Designing a minibinder against a DUF2505 protein from Nevskiaceae

A phenylalanine, one of a pair on the same helix, stood out at this site on a DUF2505 domain-containing protein from Nevskiaceae. Nearby lay a greasy, proline-rich loop that ran into another helix. The starting design was a minibinder of 83 residues. All structures and outcomes here came from computational prediction, and none was tested by experiment.

The target sequence: MKFEDKHTFDKPAATVIKMFSDRVYFERKYKDLGFTDIEVLEHEKTDSKFRIKVRYVAKNDVALPEFAKKFIPAKMVVVQQDAWDLKRMTGRLEVEIRGTPVKVACDMTLKDEGKGSANLLKRTISCPIPLVGSKLEQLTADDIRAKVANDIATTRRILADY

The starting binder: GREARIRTLESVIRELSRAIRALERRGDPADEKDISNLRFLRKMARILRAGYEEGADPDDLNDDPRLVAQSAAMLLRAVERRR

Here is the predicted structure of the unmutated complex.
Amino acid sequence: MKFEDKHTFDKPAATVIKMFSDRVYFERKYKDLGFTDIEVLEHEKTDSKFRIKVRYVAKNDVALPEFAKKFIPAKMVVVQQDAWDLKRMTGRLEVEIRGTPVKVACDMTLKDEGKGSANLLKRTISCPIPLVGSKLEQLTADDIRAKVANDIATTRRILADY
Amino acid sequence: GREARIRTLESVIRELSRAIRALERRGDPADEKDISNLRFLRKMARILRAGYEEGADPDDLNDDPRLVAQSAAMLLRAVERRR
């Protein structure tokens, strides 16, 4: 499943990329989103490249019958990697939800726009289980869409300090 | 009914378990994704079965035992073709 999105910012792309290539931004954002057990597994930054890999625990927000809650953990382990080409201002994030076959990827292009900037996102959600996989992809897409406003607001709030 | 849904899910669980064991005995790293997908589908089937056994409303999960059984059959055929 593929869909696109656009996030706008009140600061130029040069400022926004400083935030997106700052380890502290990721630690702050994930904490502010309510994730726990946040651990940076890998981190690399040069003049031209940035990469960070973070493991965190997120709540399982899928609506479940009361009986199923006994068999499915309330919290999920998530591994997310963000990478940027700092010269081209193009990036890719990848999310793996442990214990599921669901993978999320997002190709990003950050550009100046007016007096601010925009991050153009191309999302891909994949689950390679026939039939059930398409259902899981749709549920994942719906969850992303339900959370995008809070994600953007959190990012913009942190951007104010850059 | 509810009892027929339980029997369907029990059959799916048995079939997936048999395939998982066969792949695990081979010990081939190339099978790890298939084993993971089969295990996940079996977990879904077990959760649905437990729900029907405890009297939960089938619509709460918006899942159908037939959908899970069809997914299992298709996944097992795809796994067999890769061998």
């Amino acid at each position: 499943m593929k869909f696109e999105d656009k996030h706008t910012f009140d600061k130029p792309a040069a400022t926004v990329i400083k935030m997106f290539s700052d380890r502290v931004y990721f630690e702050r954002k994930y904490k502010d989103l309510g994730f726990t057990d946040i651990e940076v597994l890998e981190h690399e930054k040069t003049d031209s490249k940035f990469r960070i890999k973070v493991r965190y625990v997120a709540k399982n927000d899928v609506a479940l019958p009361e009986f199923a809650k006994k068999f499915i953990p309330a919290k999920m382990v998530v591994v997310q990697q963000d990478a940027w080409d700092l010269k081209r201002m193009t990036g890719r994030l990848e999310v793996e939800i442990r214990g599921t076959p669901v993978k999320v990827a997002c190709d990003m292009t950050l550009k100046d726009e007016g007096k601010g900037s925009a991050n153009l996102l191309k999302r891909t959600i994949s689950c390679p289980i026939p039939l059930v996989g398409s259902k899981l992809e749709q549920l994942t897409a719906d969850d992303i869409r339900a959370k995008v406003a809070n994600d953007i607001a959190t990012t913009r709030r942190i951007l104010a300090d850059y | 009914g509810r009892e027929a849904r339980i029997r369907t899910l029990e059959s799916v669980i048995r079939e997936l378990s048999r395939a998982i064991r066969a792949l695990e005995r081979r010990g081939d790293p190339a099978d790890e994704k298939d084993i993971s997908n089969l295990r996940f589908l079996r977990k879904m089937a077990r959760i649905l079965r437990a729900g029907y056994e405890e009297g939960a409303d089938p619509d709460d999960l918006n899942d159908d035992p037939r959908l899970v059984a069809q997914s299992a059959a298709m996944l097992l055929r795809a796994v067999e073709r890769r061998r």

The binder met the target mainly through its second and third helices and the loop between them. Each step made several substitutions in the current lead, the best design up to that point, which at first was the starting binder.

1. Asn37Tyr, Phe40Leu, Ile47Lys and Ala50Trp, all in the binder's second helix, were predicted to diminish binding sharply. Asn37 had rested on the target's Ile129, and Phe40 on its Thr100, Pro101, Ile129 and Leu136. Ile47 and Ala50 had both touched the target's Phe71. The variant could not be placed reliably and was dropped. A charge beside that ring, crowding or a smaller residue 40 could each have contributed.

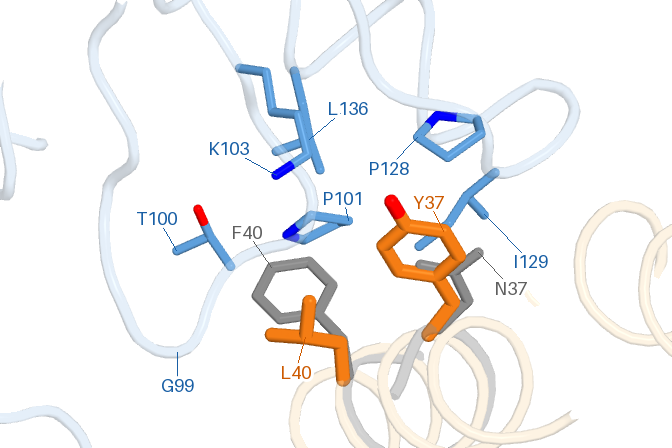
Phe40Leu and Asn37Tyr overlaid on the earlier pose near the target's Pro101, Ile129 and Leu136, with old side chains gray, new ones orange and target residues blue. The close-ups each come from a single predicted structure, whose polar contacts are dashed; some don't hold up in repeat predictions, and the text doesn't count them.

2. Asn37Phe and Glu54Asp, also in the second helix, gave a large predicted loss. Asn37 had lain against the target's Ile129, while Glu54 had no regular partner. An aromatic ring might seem a good match for isoleucine, but no dependable complex emerged. Position 37 may have had little room, although the shorter acid at 54 could not be ruled out.

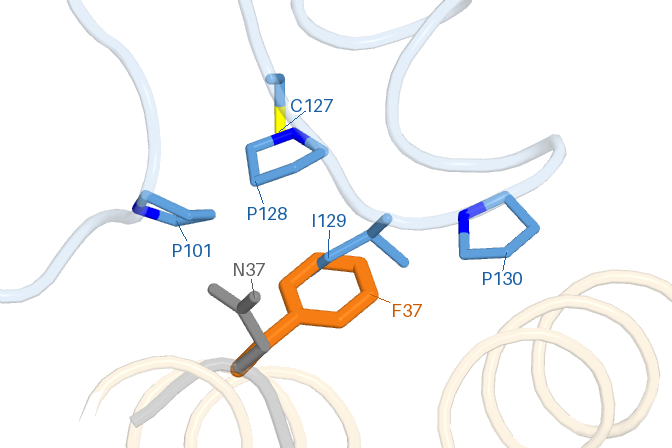
Asn37Phe overlaid on the earlier pose, beside the target's Pro128, Ile129 and Pro130.

3. With Ser71Glu and Met74Ser in its third helix, the binder was far less likely to bind, by the model. Ser71 had hydrogen-bonded to the target's backbone at Pro130 and Val132, and Met74 had covered the target's Pro130 and Leu131. The variant's position was uncertain. Glutamate is longer than serine and lacks its hydroxyl donor, while serine offers little of methionine's greasy surface, so either change may have loosened the hold on this loop.

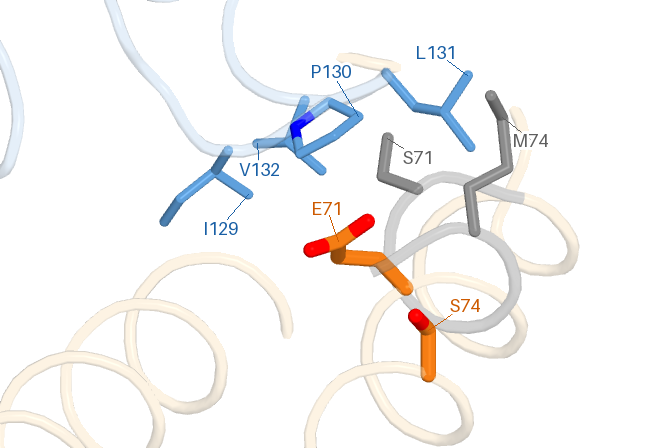
Ser71Glu and Met74Ser beside the target's Pro130, Leu131 and Val132.

4. Leu41Ile, Asp60Leu, Gln70Met and Met74Leu were predicted to be severely damaging. Leu41, in the second helix, had touched the target's Ile129 and Val132, and Asp60, in the loop, had grazed its Pro65. Gln70 and Met74 had met the target's Leu131 from the third helix. All the new side chains were hydrophobic, yet no trustworthy pose resulted, which suggested that shape mattered as well as greasiness. The starting design remained the current lead.

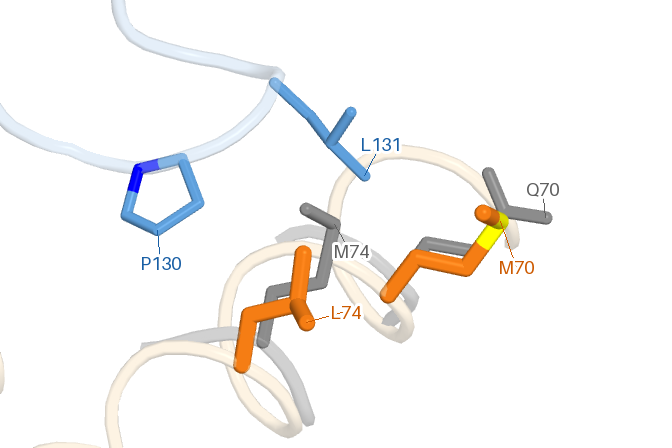
Met74Leu and Gln70Met with the target's Pro130 and Leu131.

5. Ile47Pro and Gly51Pro, in the second helix, produced a predicted loss. Ile47 had sat against the target's Phe71 and Ile72, whereas proline met Lys70 instead, and position 51 lost its faint touch on the target's Phe67. The binder shifted: its Phe40 and Met44 reached the target's Phe71, while its Ala50 and Ala56 came away. Proline cannot donate a backbone hydrogen bond, so the pair may have distorted the helix.

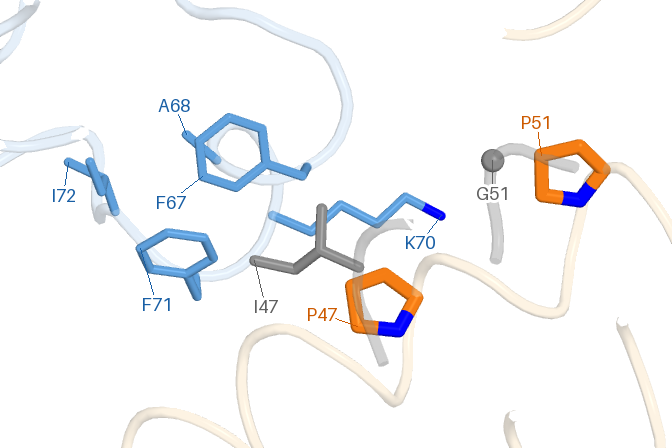
Ile47Pro and Gly51Pro near the target's Phe67, Lys70, Phe71 and Ile72.

6. Leu41Phe, Ile47Val, Ala50Thr and Asp60Asn were predicted to diminish binding greatly, and the model could not settle on a complex. Leu41 had faced the target's Ile129 and Val132, Ile47 and Ala50 its Phe71, and Asp60 the edge of its Pro65. Valine shortened one contact with the aromatic ring, threonine brought a hydroxyl near it, and both favor helices less than the residues they replaced. Extra bulk at 41 was another possible cause.

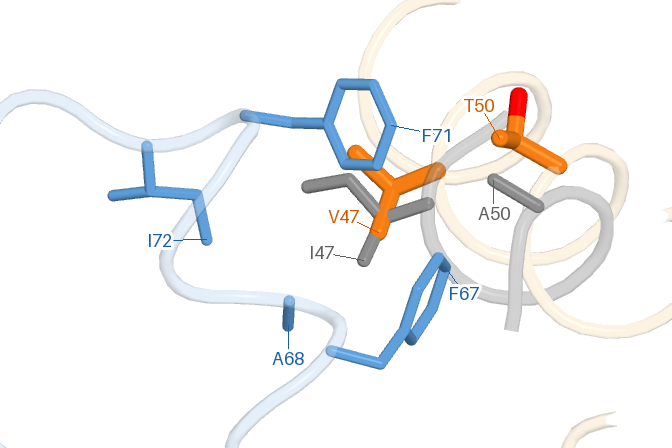
Ile47Val and Ala50Thr beside the target's Phe67, Phe71 and Ile72.

7. Asp64Phe and Ala73Pro, in the third helix, were predicted to boost binding. Neither position had made a lasting contact before. Phe64 now lay against the target's Lys135 and Leu139, and the binder's Leu67 moved from the target's Leu131 and Val132 to Lys135. A ring can cover both leucine and the hydrocarbon stem of lysine, which plausibly explained the gain, though Pro73, still without a partner, may have acted through the helix's shape. This variant became the current lead.

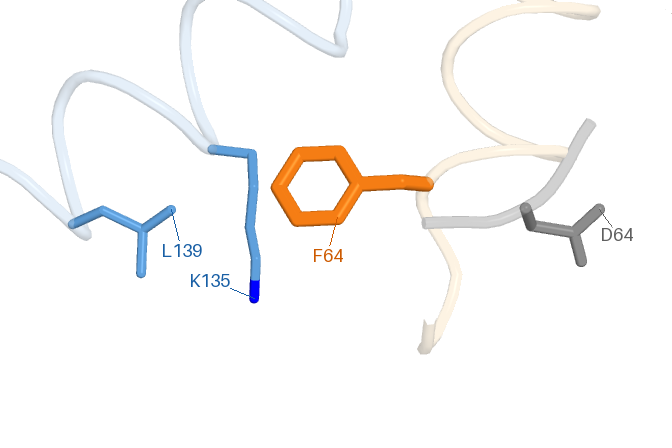
Asp64Phe by the target's Lys135 and Leu139, with the old binder overlaid on the new pose.

8. Phe40Leu, Leu61Lys, Phe64Met and Leu67Tyr brought a steep predicted loss. Leu40 kept the target's Pro101 and Ile129 but no longer reached Thr100 or Leu136. In the binder's loop, Lys61 gave up leucine's contact with the target's Phe67. Met64 turned from the target's Lys135 and Leu139 to Phe67, while Tyr67 stayed on Lys135. Thinner hydrophobic coverage in several places was a likely explanation.

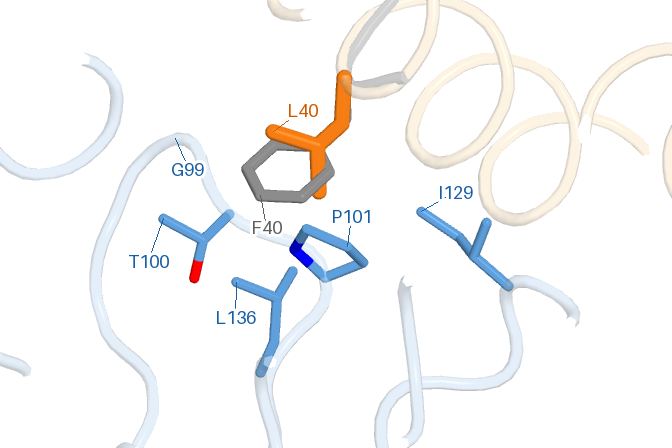
Phe40Leu among the target's Thr100, Pro101, Ile129 and Leu136.

9. Phe40Gln and Gln70Glu left the binder much less likely to bind, by the model. Of phenylalanine's partners on the target, Gln40 retained only Pro101, and Glu70 merely brushed the Leu131 that glutamine had leaned on. The binder's Asn37 also slipped off the target's Ile129, although its Phe64 picked up Val132. Both substitutions put more polar groups against nonpolar surfaces, where shedding water was probably poorly repaid.

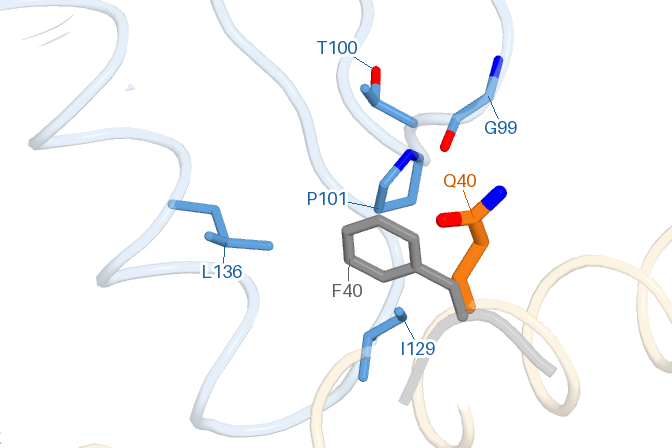
Phe40Gln with the target's Thr100, Pro101, Ile129 and Leu136.

10. Lys43Asn and Gly51Ala, in the second helix, were predicted to be tolerated, with no real change. Position 43 had no consistent partner before or after. Where Gly51 had skimmed the target's Phe67, alanine's methyl group settled on Phe71. The binder's Leu48 gained the target's Phe67 as its Ala56 lost it, and its Phe64 and Leu67 reached Val132. The added contacts brought no clear benefit, and the current lead was retained.

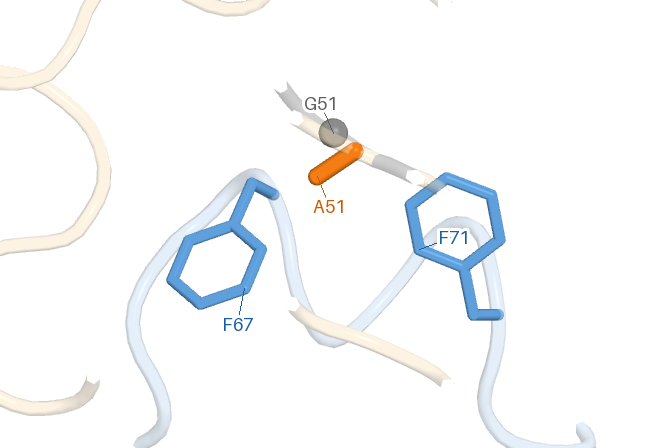
Gly51Ala next to the target's Phe67 and Phe71.

11. Leu41Phe, Glu54Lys, Asp60Leu and Leu61Phe were predicted to be highly damaging. In the current lead, Glu54 formed a salt bridge with the target's Lys70 and touched Phe71, so lysine there may have introduced repulsion. Phenylalanines also replaced the leucines facing the target's Ile129, Val132 and Phe67, and Asp60 lost its charge near Pro65. Without a credible pose, these effects could not be separated.

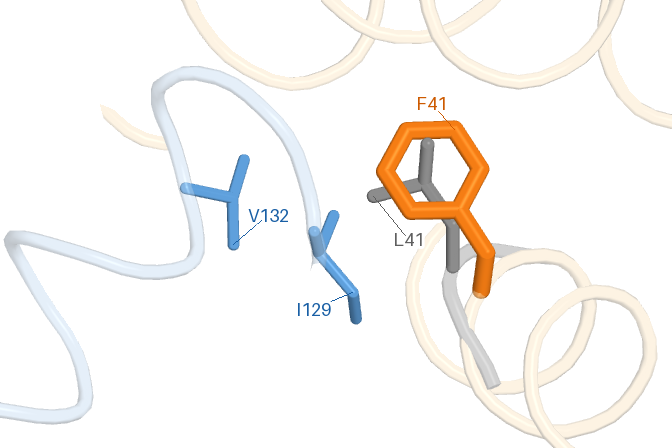
Leu41Phe beside the target's Ile129 and Val132.

12. Gly51Ala and Leu61Ala left predicted binding about the same. Ala51 met both Phe67 and Phe71 of the target, Ala61 was too short to keep leucine's contact with Phe67, and the binder's Phe64 reached the target's Leu136. Either gains and losses balanced, or Leu61 contributed little. Neither substitution was carried forward.

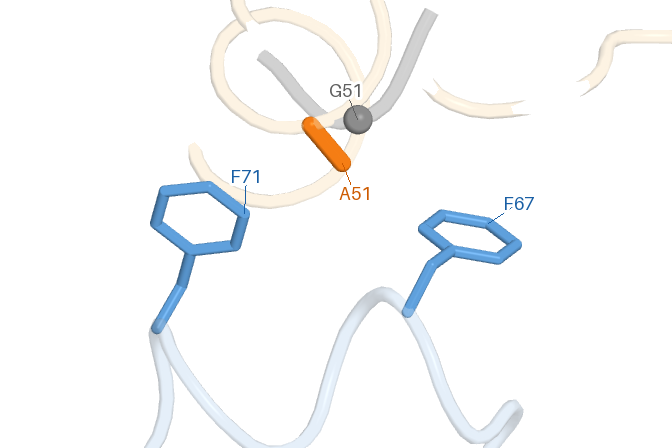
Gly51Ala with the target's Phe67 and Phe71.

13. Pro58Ser and Asn62His in the loop, with Arg66Asp and Ala78Glu in the third helix, were predicted to be advantageous. None of these positions had held a steady contact. His62 now rested on the target's Pro65, a pairing that suits a flat ring, and Glu78 just reached its Pro128 and Pro130. Ser58 and Asp66 stayed clear. The binder's Phe40, Met44 and Ile47 added the target's Gly99, Phe71 and Phe67, respectively, while its Ala50, Glu54 and Ala56 left the phenylalanine pair. The benefit could not be traced to any one substitution, and all four entered the current lead.

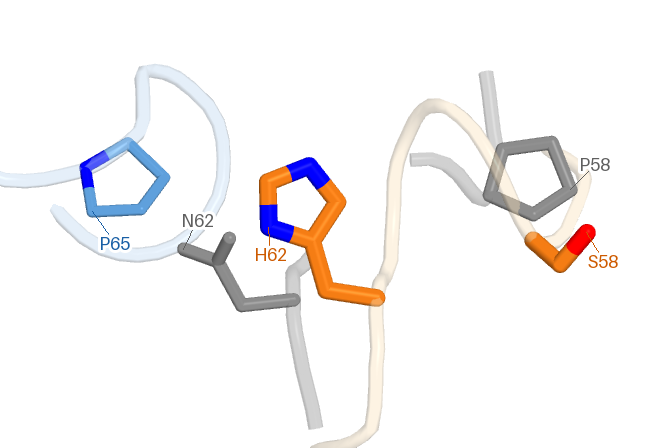
Asn62His and Pro58Ser, shown with the target's Pro65.

14. Asp63Gln and Leu67Asp, in the third helix, were predicted to diminish binding. Asp63 had formed a salt bridge with the target's Lys135, which glutamine only brushed. Asp67 made its own bridge to that lysine and still lay against it, as leucine had. Moving the charge was evidently not an even trade, perhaps because leucine better suited the lysine's stem and the hydrophobic surface nearby.

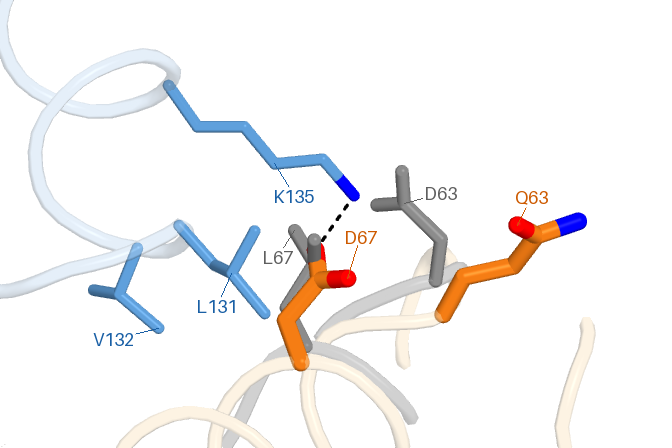
Leu67Asp and Asp63Gln near the target's Leu131, Val132 and Lys135.

15. Asn37Trp, Ile47Trp, Gly51Ile and Ser71Trp caused a heavy predicted loss, leaving no convincing pose. Asn37 had touched the target's Ile129, Ile47 its Phe67, Lys70 and Phe71, and Gly51 the edge of Phe67. Every replacement was larger, so crowding seemed likely. Tryptophan also removed the Ser71 hydroxyl that had bonded to the target's backbone at Pro130 and Val132.

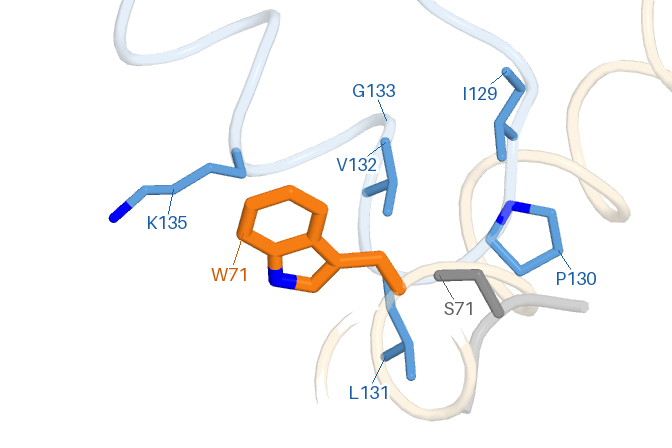
Ser71Trp overlaid on the earlier pose, by the target's Pro130, Leu131 and Val132.

The best design came from step 13 and carried Pro58Ser, Asn62His, Asp64Phe, Arg66Asp, Ala73Pro and Ala78Glu. It was far more likely to bind than the starting design, by the model, and its interface was predicted with confidence.

The final binder: GREARIRTLESVIRELSRAIRALERRGDPADEKDISNLRFLRKMARILRAGYEEGADSDDLHDFPDLVAQSAPMLLREVERRR

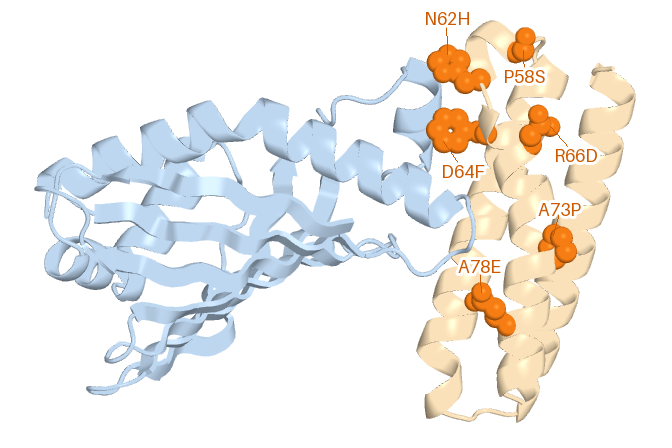
The final complex, with the target pale blue, the binder pale orange and side chains that differ from the start as orange spheres.

The predictions favored broad, well-fitted hydrophobic coverage of this target. In the final model, the binder's Phe40 spanned the target's Gly99, Thr100, Pro101 and Leu136, while its Met44, Ile47 and Leu48 covered the phenylalanine pair. A second aromatic, the binder's Phe64, lay on the target's Ala68, Phe71 and Lys135, and its His62 met Pro65. Along the target's proline-rich loop, the favored binder residues were a compact Asn37 and Leu41 at Ile129, Gln70 at Leu131, and Met74 and Leu75 at Pro130.

Polar contacts sat in specific places. The binder's small Ser71 and its Lys43 bonded to the target's backbone, though Lys43 appeared replaceable in an earlier lead. The target's Lys135 was best served by an acid at binder position 63 alongside a leucine at 67.

Since substitutions always came in groups, the warnings were inferences. The predictions disfavored smaller or polar residues at binder position 40, large side chains at 37 and 71, phenylalanine at 41, prolines at 47 and 51, and new charges against the target's hydrophobic patches. They favored keeping the existing core intact and adding rings at binder positions that had not yet reached the target, such as 62 and 64.